User: What chemical problem does this site on signal peptidase II from Cyanophyceae pose for a binder?

Advisor: It pairs an oily helical surface with acidic side chains and exposed backbone along a neighboring loop and strand. A binder has to cover the first while offering polar partners to the rest. Nothing here is measured in a lab: every structure and effect comes from a computed prediction of the interface.

User: Here are the sequences.

Target, possibly one domain of the protein: MSFFSSEKLDKIISDRRLKLEKERQLILKKTQKWLDKYASDYGIKKAYIFGSVTYPNKFHQDSDVDLAVEEINPEKHFLAISLLSTYLEREVDIIKLNQCHFANRICEKGILWMKTP

Starting minibinder: QFLVEFAAKFGYTLYREALKGKPLRELKADFEEFKDIIYEVMEESDDVDDEEKRALRRLLRVFDRYFNRYLRRQ

The first candidate changes the binder's R to L at position 65 and Y to D at position 66. What happens?

Advisor: Predicted binding is much weaker, and no reliable pose emerges. In the binder's third helix, R65 forms salt bridges with target E91 and D93, while Y66 covers F78 and I81. Both also hydrogen bond to the strand's backbone. Removing a positive charge and adding a negative one probably clashes with this acidic edge.

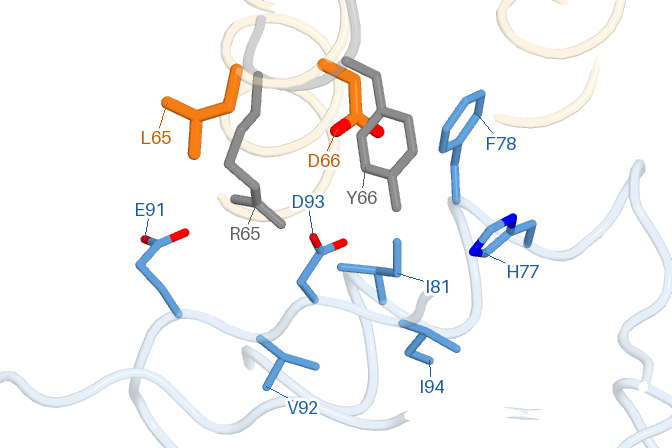
R65L and Y66D overlaid on the parent's pose near E91 and D93, with old side chains gray, new ones orange and target residues blue. Each close-up shows one of several predicted models, with close polar atoms joined by dashes; only those that persist from model to model count as bonds in the text.

User: What about R to Y at position 58, V to A at position 62 and F to I at position 63?

Advisor: Predicted binding is much stronger, and this becomes the parent sequence. Y58 gives up arginine's salt bridge to target E91, but lies against S85, T86, R90 and E91 and hydrogen bonds to the R90 backbone. A62 keeps only I81 of valine's two partners, and I63 stays on F78. The ring may suit that loop, though the three mutations share the credit.

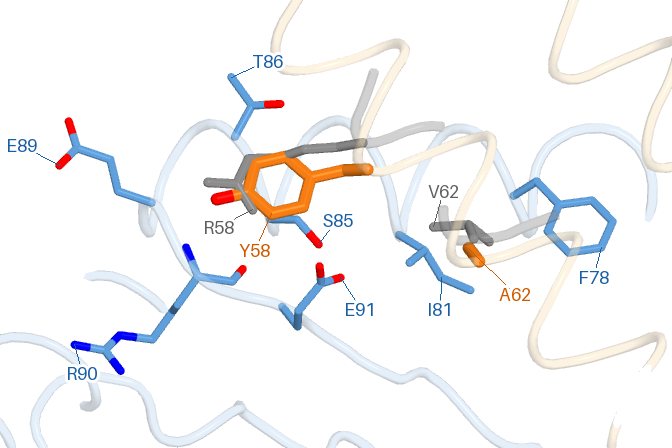
R58Y and V62A with target F78, I81, S85, T86, R90 and E91.

User: And A to S at position 62, I to F at position 63 and R to N at position 65?

Advisor: The set is predicted to be strongly deleterious, leaving the pose uncertain. Serine brings a hydroxyl toward the target's oily I81, phenylalanine adds bulk by F78, and asparagine cannot reproduce the salt bridge to E91. Any of these could contribute.

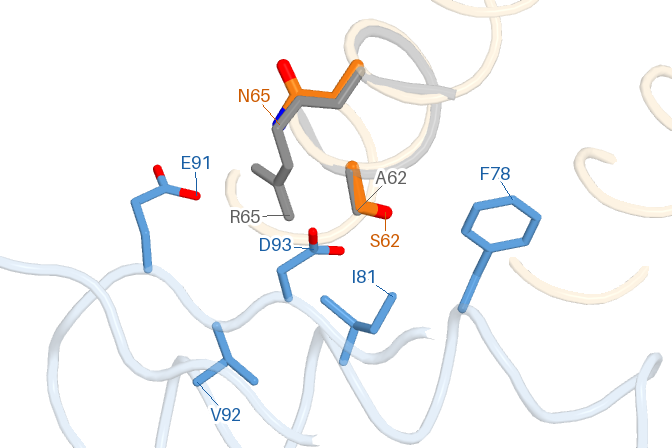
A62S and R65N near target I81, E91 and V92.

User: How do R to L at position 54 and L to F at position 59 fare?

Advisor: Predicted binding is far weaker. L54 rests on target T86, which arginine only grazes, but F59 keeps F78 and loses leucine's contact with S82. A rigid ring may fit poorly between the helices.

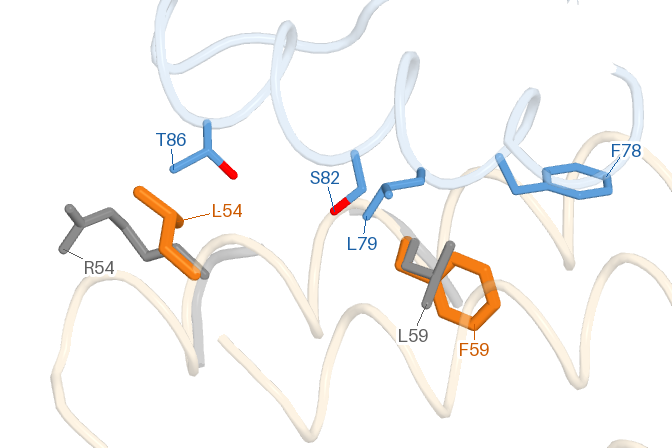
R54L and L59F with target F78, S82 and T86.

User: What about Q to M at position 1 and E to L at position 51?

Advisor: This pair is predicted to be beneficial and joins the parent sequence. At the binder's tip, M1 brushes target L83, where glutamine has no lasting contact. In the third helix, L51 settles onto T86, which glutamate hardly reaches. Extra nonpolar cover at the rim plausibly helps.

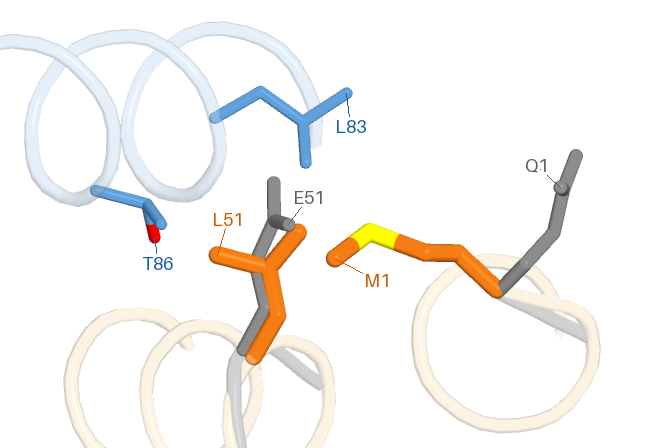
Q1M and E51L beside target L83 and T86.

User: In the first helix, what of V to Y at position 4 and E to D at position 5?

Advisor: Predicted binding is much weaker. Both original residues touch target L79. Y4 keeps it, reaches L83 and hydrogen bonds to S82, while the shorter D5 loses contact. Lost cover on L79 or crowding by the ring may outweigh those additions.

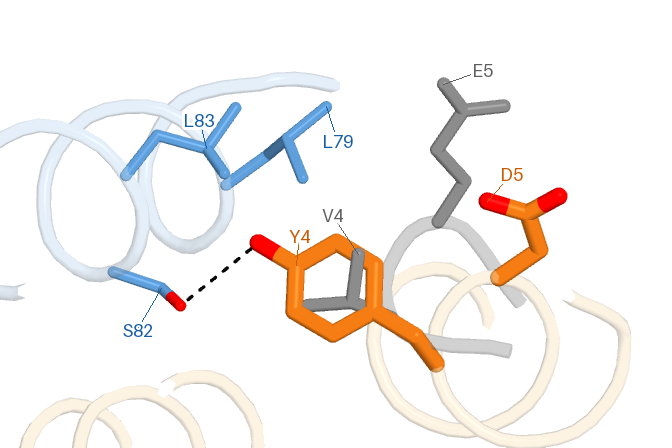
V4Y and E5D with target L79, S82 and L83.

User: And Y to V at position 12 with R to E at position 65?

Advisor: They are predicted to be highly deleterious, with no dependable pose. Y12 ordinarily lies on target P74 and E75. The likelier problem is E65, which puts a negative charge where arginine pairs with target E91.

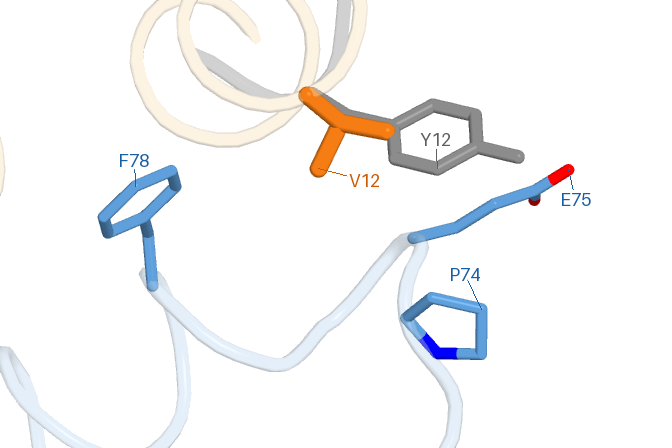
Y12V overlaid on the parent's pose near target P74 and E75.

User: What follows from K to L at position 9 and I to L at position 63?

Advisor: Predicted binding is stronger, so both enter the parent sequence. L9 leans on target E75, whereas lysine has no steady partner, and L63 stays on F78. Binder A62 loses I81, but Y66 regains it, along with hydrogen bonds to D93 and the I94 backbone. The third helix may be seated better.

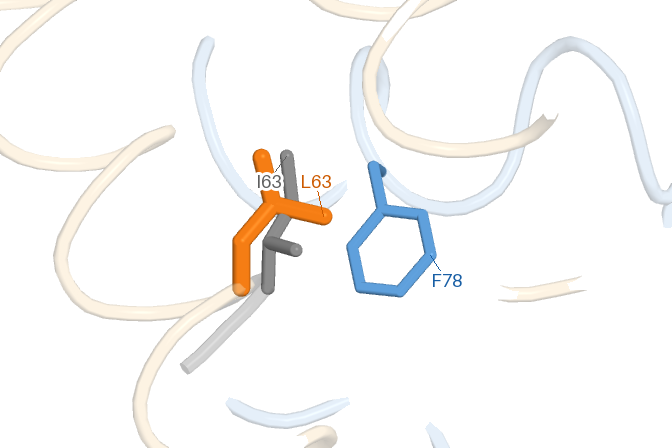
I63L beside target F78.

User: What about Y to A at position 12 and L to A at position 59?

Advisor: Here predicted binding is far weaker. A12 keeps target E75 but loses P74. A59 leaves F78 and scarcely reaches S82, possibly opening a gap in the middle of the interface.

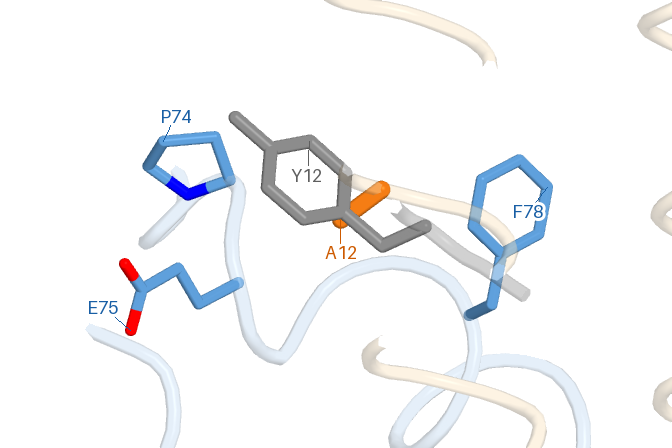
Y12A with target P74, E75 and F78.

User: And L to I at position 63 with Y to A at position 66?

Advisor: The pair is predicted to be neutral, so the parent sequence stays. Both positions still touch target F78, though A66 loses I81 and the strand hydrogen bonds. Binder A62 picks up I81 and R65 pairs with D93, which may compensate.

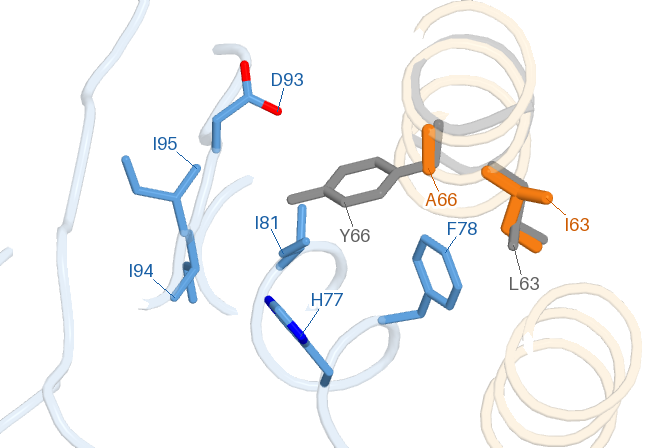
L63I and Y66A with target F78, I81, D93 and I94.

User: How about V to T at position 4 and E to L at position 5?

Advisor: Predicted binding is much weaker, and the pose is unresolved. Threonine puts a hydroxyl beside target L79, which could be costly. Leucine looks compatible with that same neighbor, so the contacts leave its role unclear.

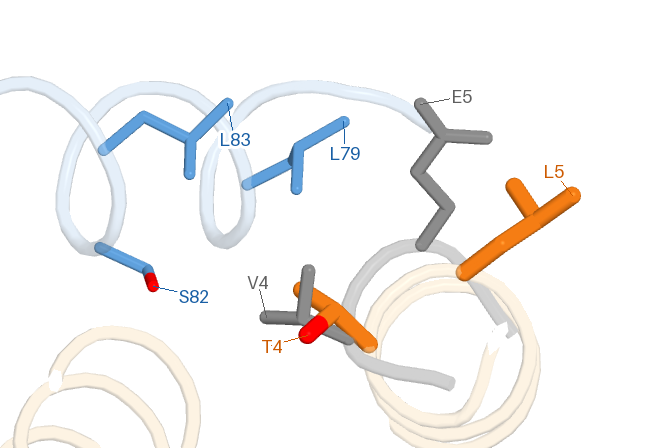
V4T and E5L overlaid on the parent's pose near target L79.

User: What of Y to F at position 12, Y to R at position 58 and Y to R at position 66?

Advisor: Together they are predicted to be strongly deleterious. F12 retains target P74 and E75. The arginines form salt bridges with E91 and D93, but R58 loses T86 and the R90 backbone bond, and R66 loses I81. Binder L51 also leaves T86. Charge pairing apparently fails to replace that fit.

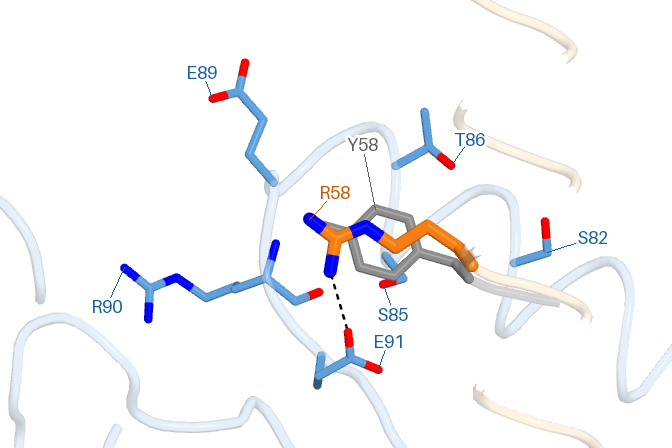
Y58R with target S85, T86, E89, R90 and E91.

User: And just Y to R at position 58 and Y to R at position 66?

Advisor: Predicted binding is weaker than the parent's, though less severely. The arginines make the same exchanges, and L51 again leaves target T86. The comparison suggests F12 adds a penalty in this setting, which its contacts do not explain.

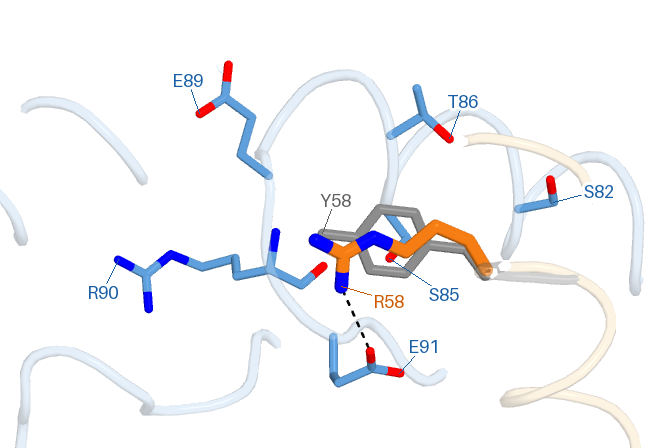
Y58R beside target S85, T86, R90 and E91.

User: What about A to F at position 8, R to K at position 54 and Y to M at position 58?

Advisor: Predicted binding is far weaker, without a trustworthy pose. F8 may crowd target L79, K54 may alter the parent's salt bridge to E89, and M58 lacks the hydroxyl to bond with the R90 backbone. Their effects cannot be separated.

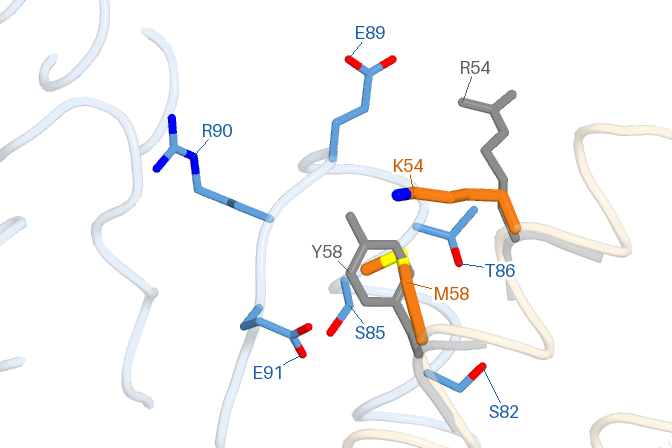
R54K and Y58M overlaid on the parent's pose near target T86, E89 and R90.

User: And Y to A at position 12 with V to I at position 48?

Advisor: Predicted binding is about unchanged, and neither is kept. A12 again loses target P74, while loop position 48 stays clear of the target with either residue. This points to L59A as the main liability in the earlier double alanine candidate.

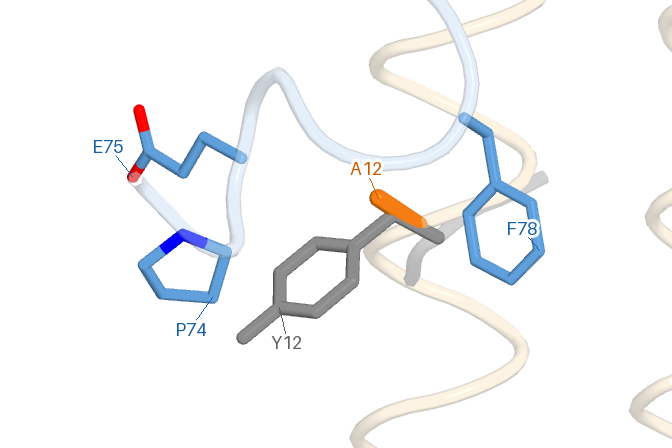
Y12A near target P74 and E75.

User: What about E to D at position 5, A to S at position 55 and L to T at position 59?

Advisor: The combination is predicted to be highly deleterious. S55 keeps its backbone bond to target S82 and adds a hydrogen bond to T86. T59 bonds to S82 but abandons F78, D5 barely reaches L79, and binder V4 slips off it. The new polar bonds seem a poor trade for nonpolar packing.

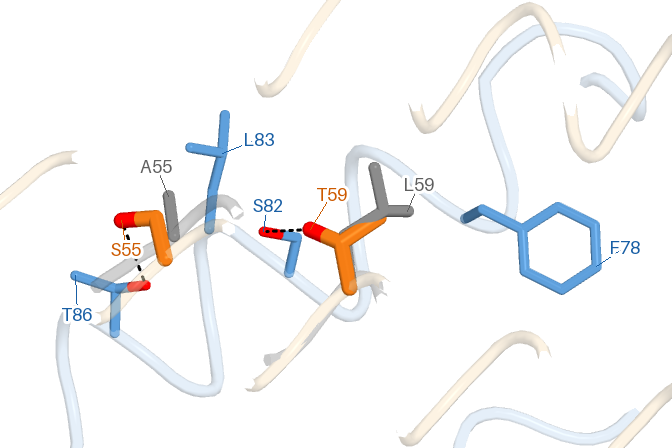
A55S and L59T with target F78, S82 and T86.

User: Which design comes out best overall?

Advisor: The parent sequence carrying Q1M, K9L, E51L, R58Y, V62A and F63L. Its predicted binding is much stronger than the start's, with a confidently modeled interface.

Final sequence: MFLVEFAALFGYTLYREALKGKPLRELKADFEEFKDIIYEVMEESDDVDDLEKRALRYLLRALDRYFNRYLRRQ

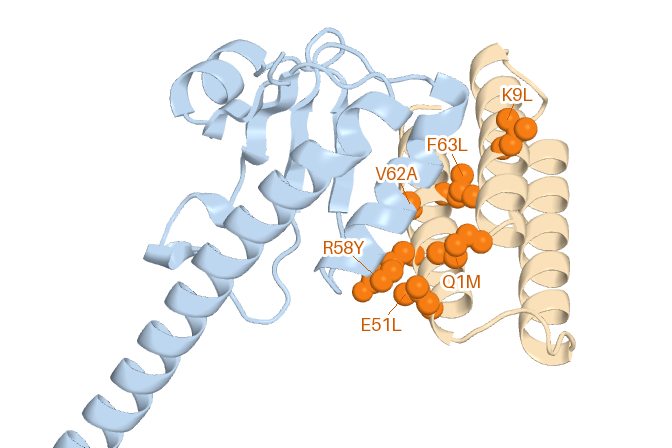
The final complex, with the target pale blue, the binder pale orange and side chains that differ from the start as orange spheres.

User: So what does this target want from a binder?

Advisor: The predictions favor aliphatic cover on the target's F78, from leucine at binder position 59 and leucine or isoleucine at 63, with V4, E5 and A8 around target L79. They favor tyrosine at 58 against the target's loop, leucines at 9 and 51 on the rim, and arginines at 54, 61, 65 and 69 facing the target's E89, E91 and D93. Binder Y12 and Y66 can each give way to alanine in the pairings tried.

Because the mutations come in groups, the cautions are inferences: avoid replacing L59 or R65, disturbing the fit around target L79, putting acids against the acidic edge, or trading close packing for extra polar bonds.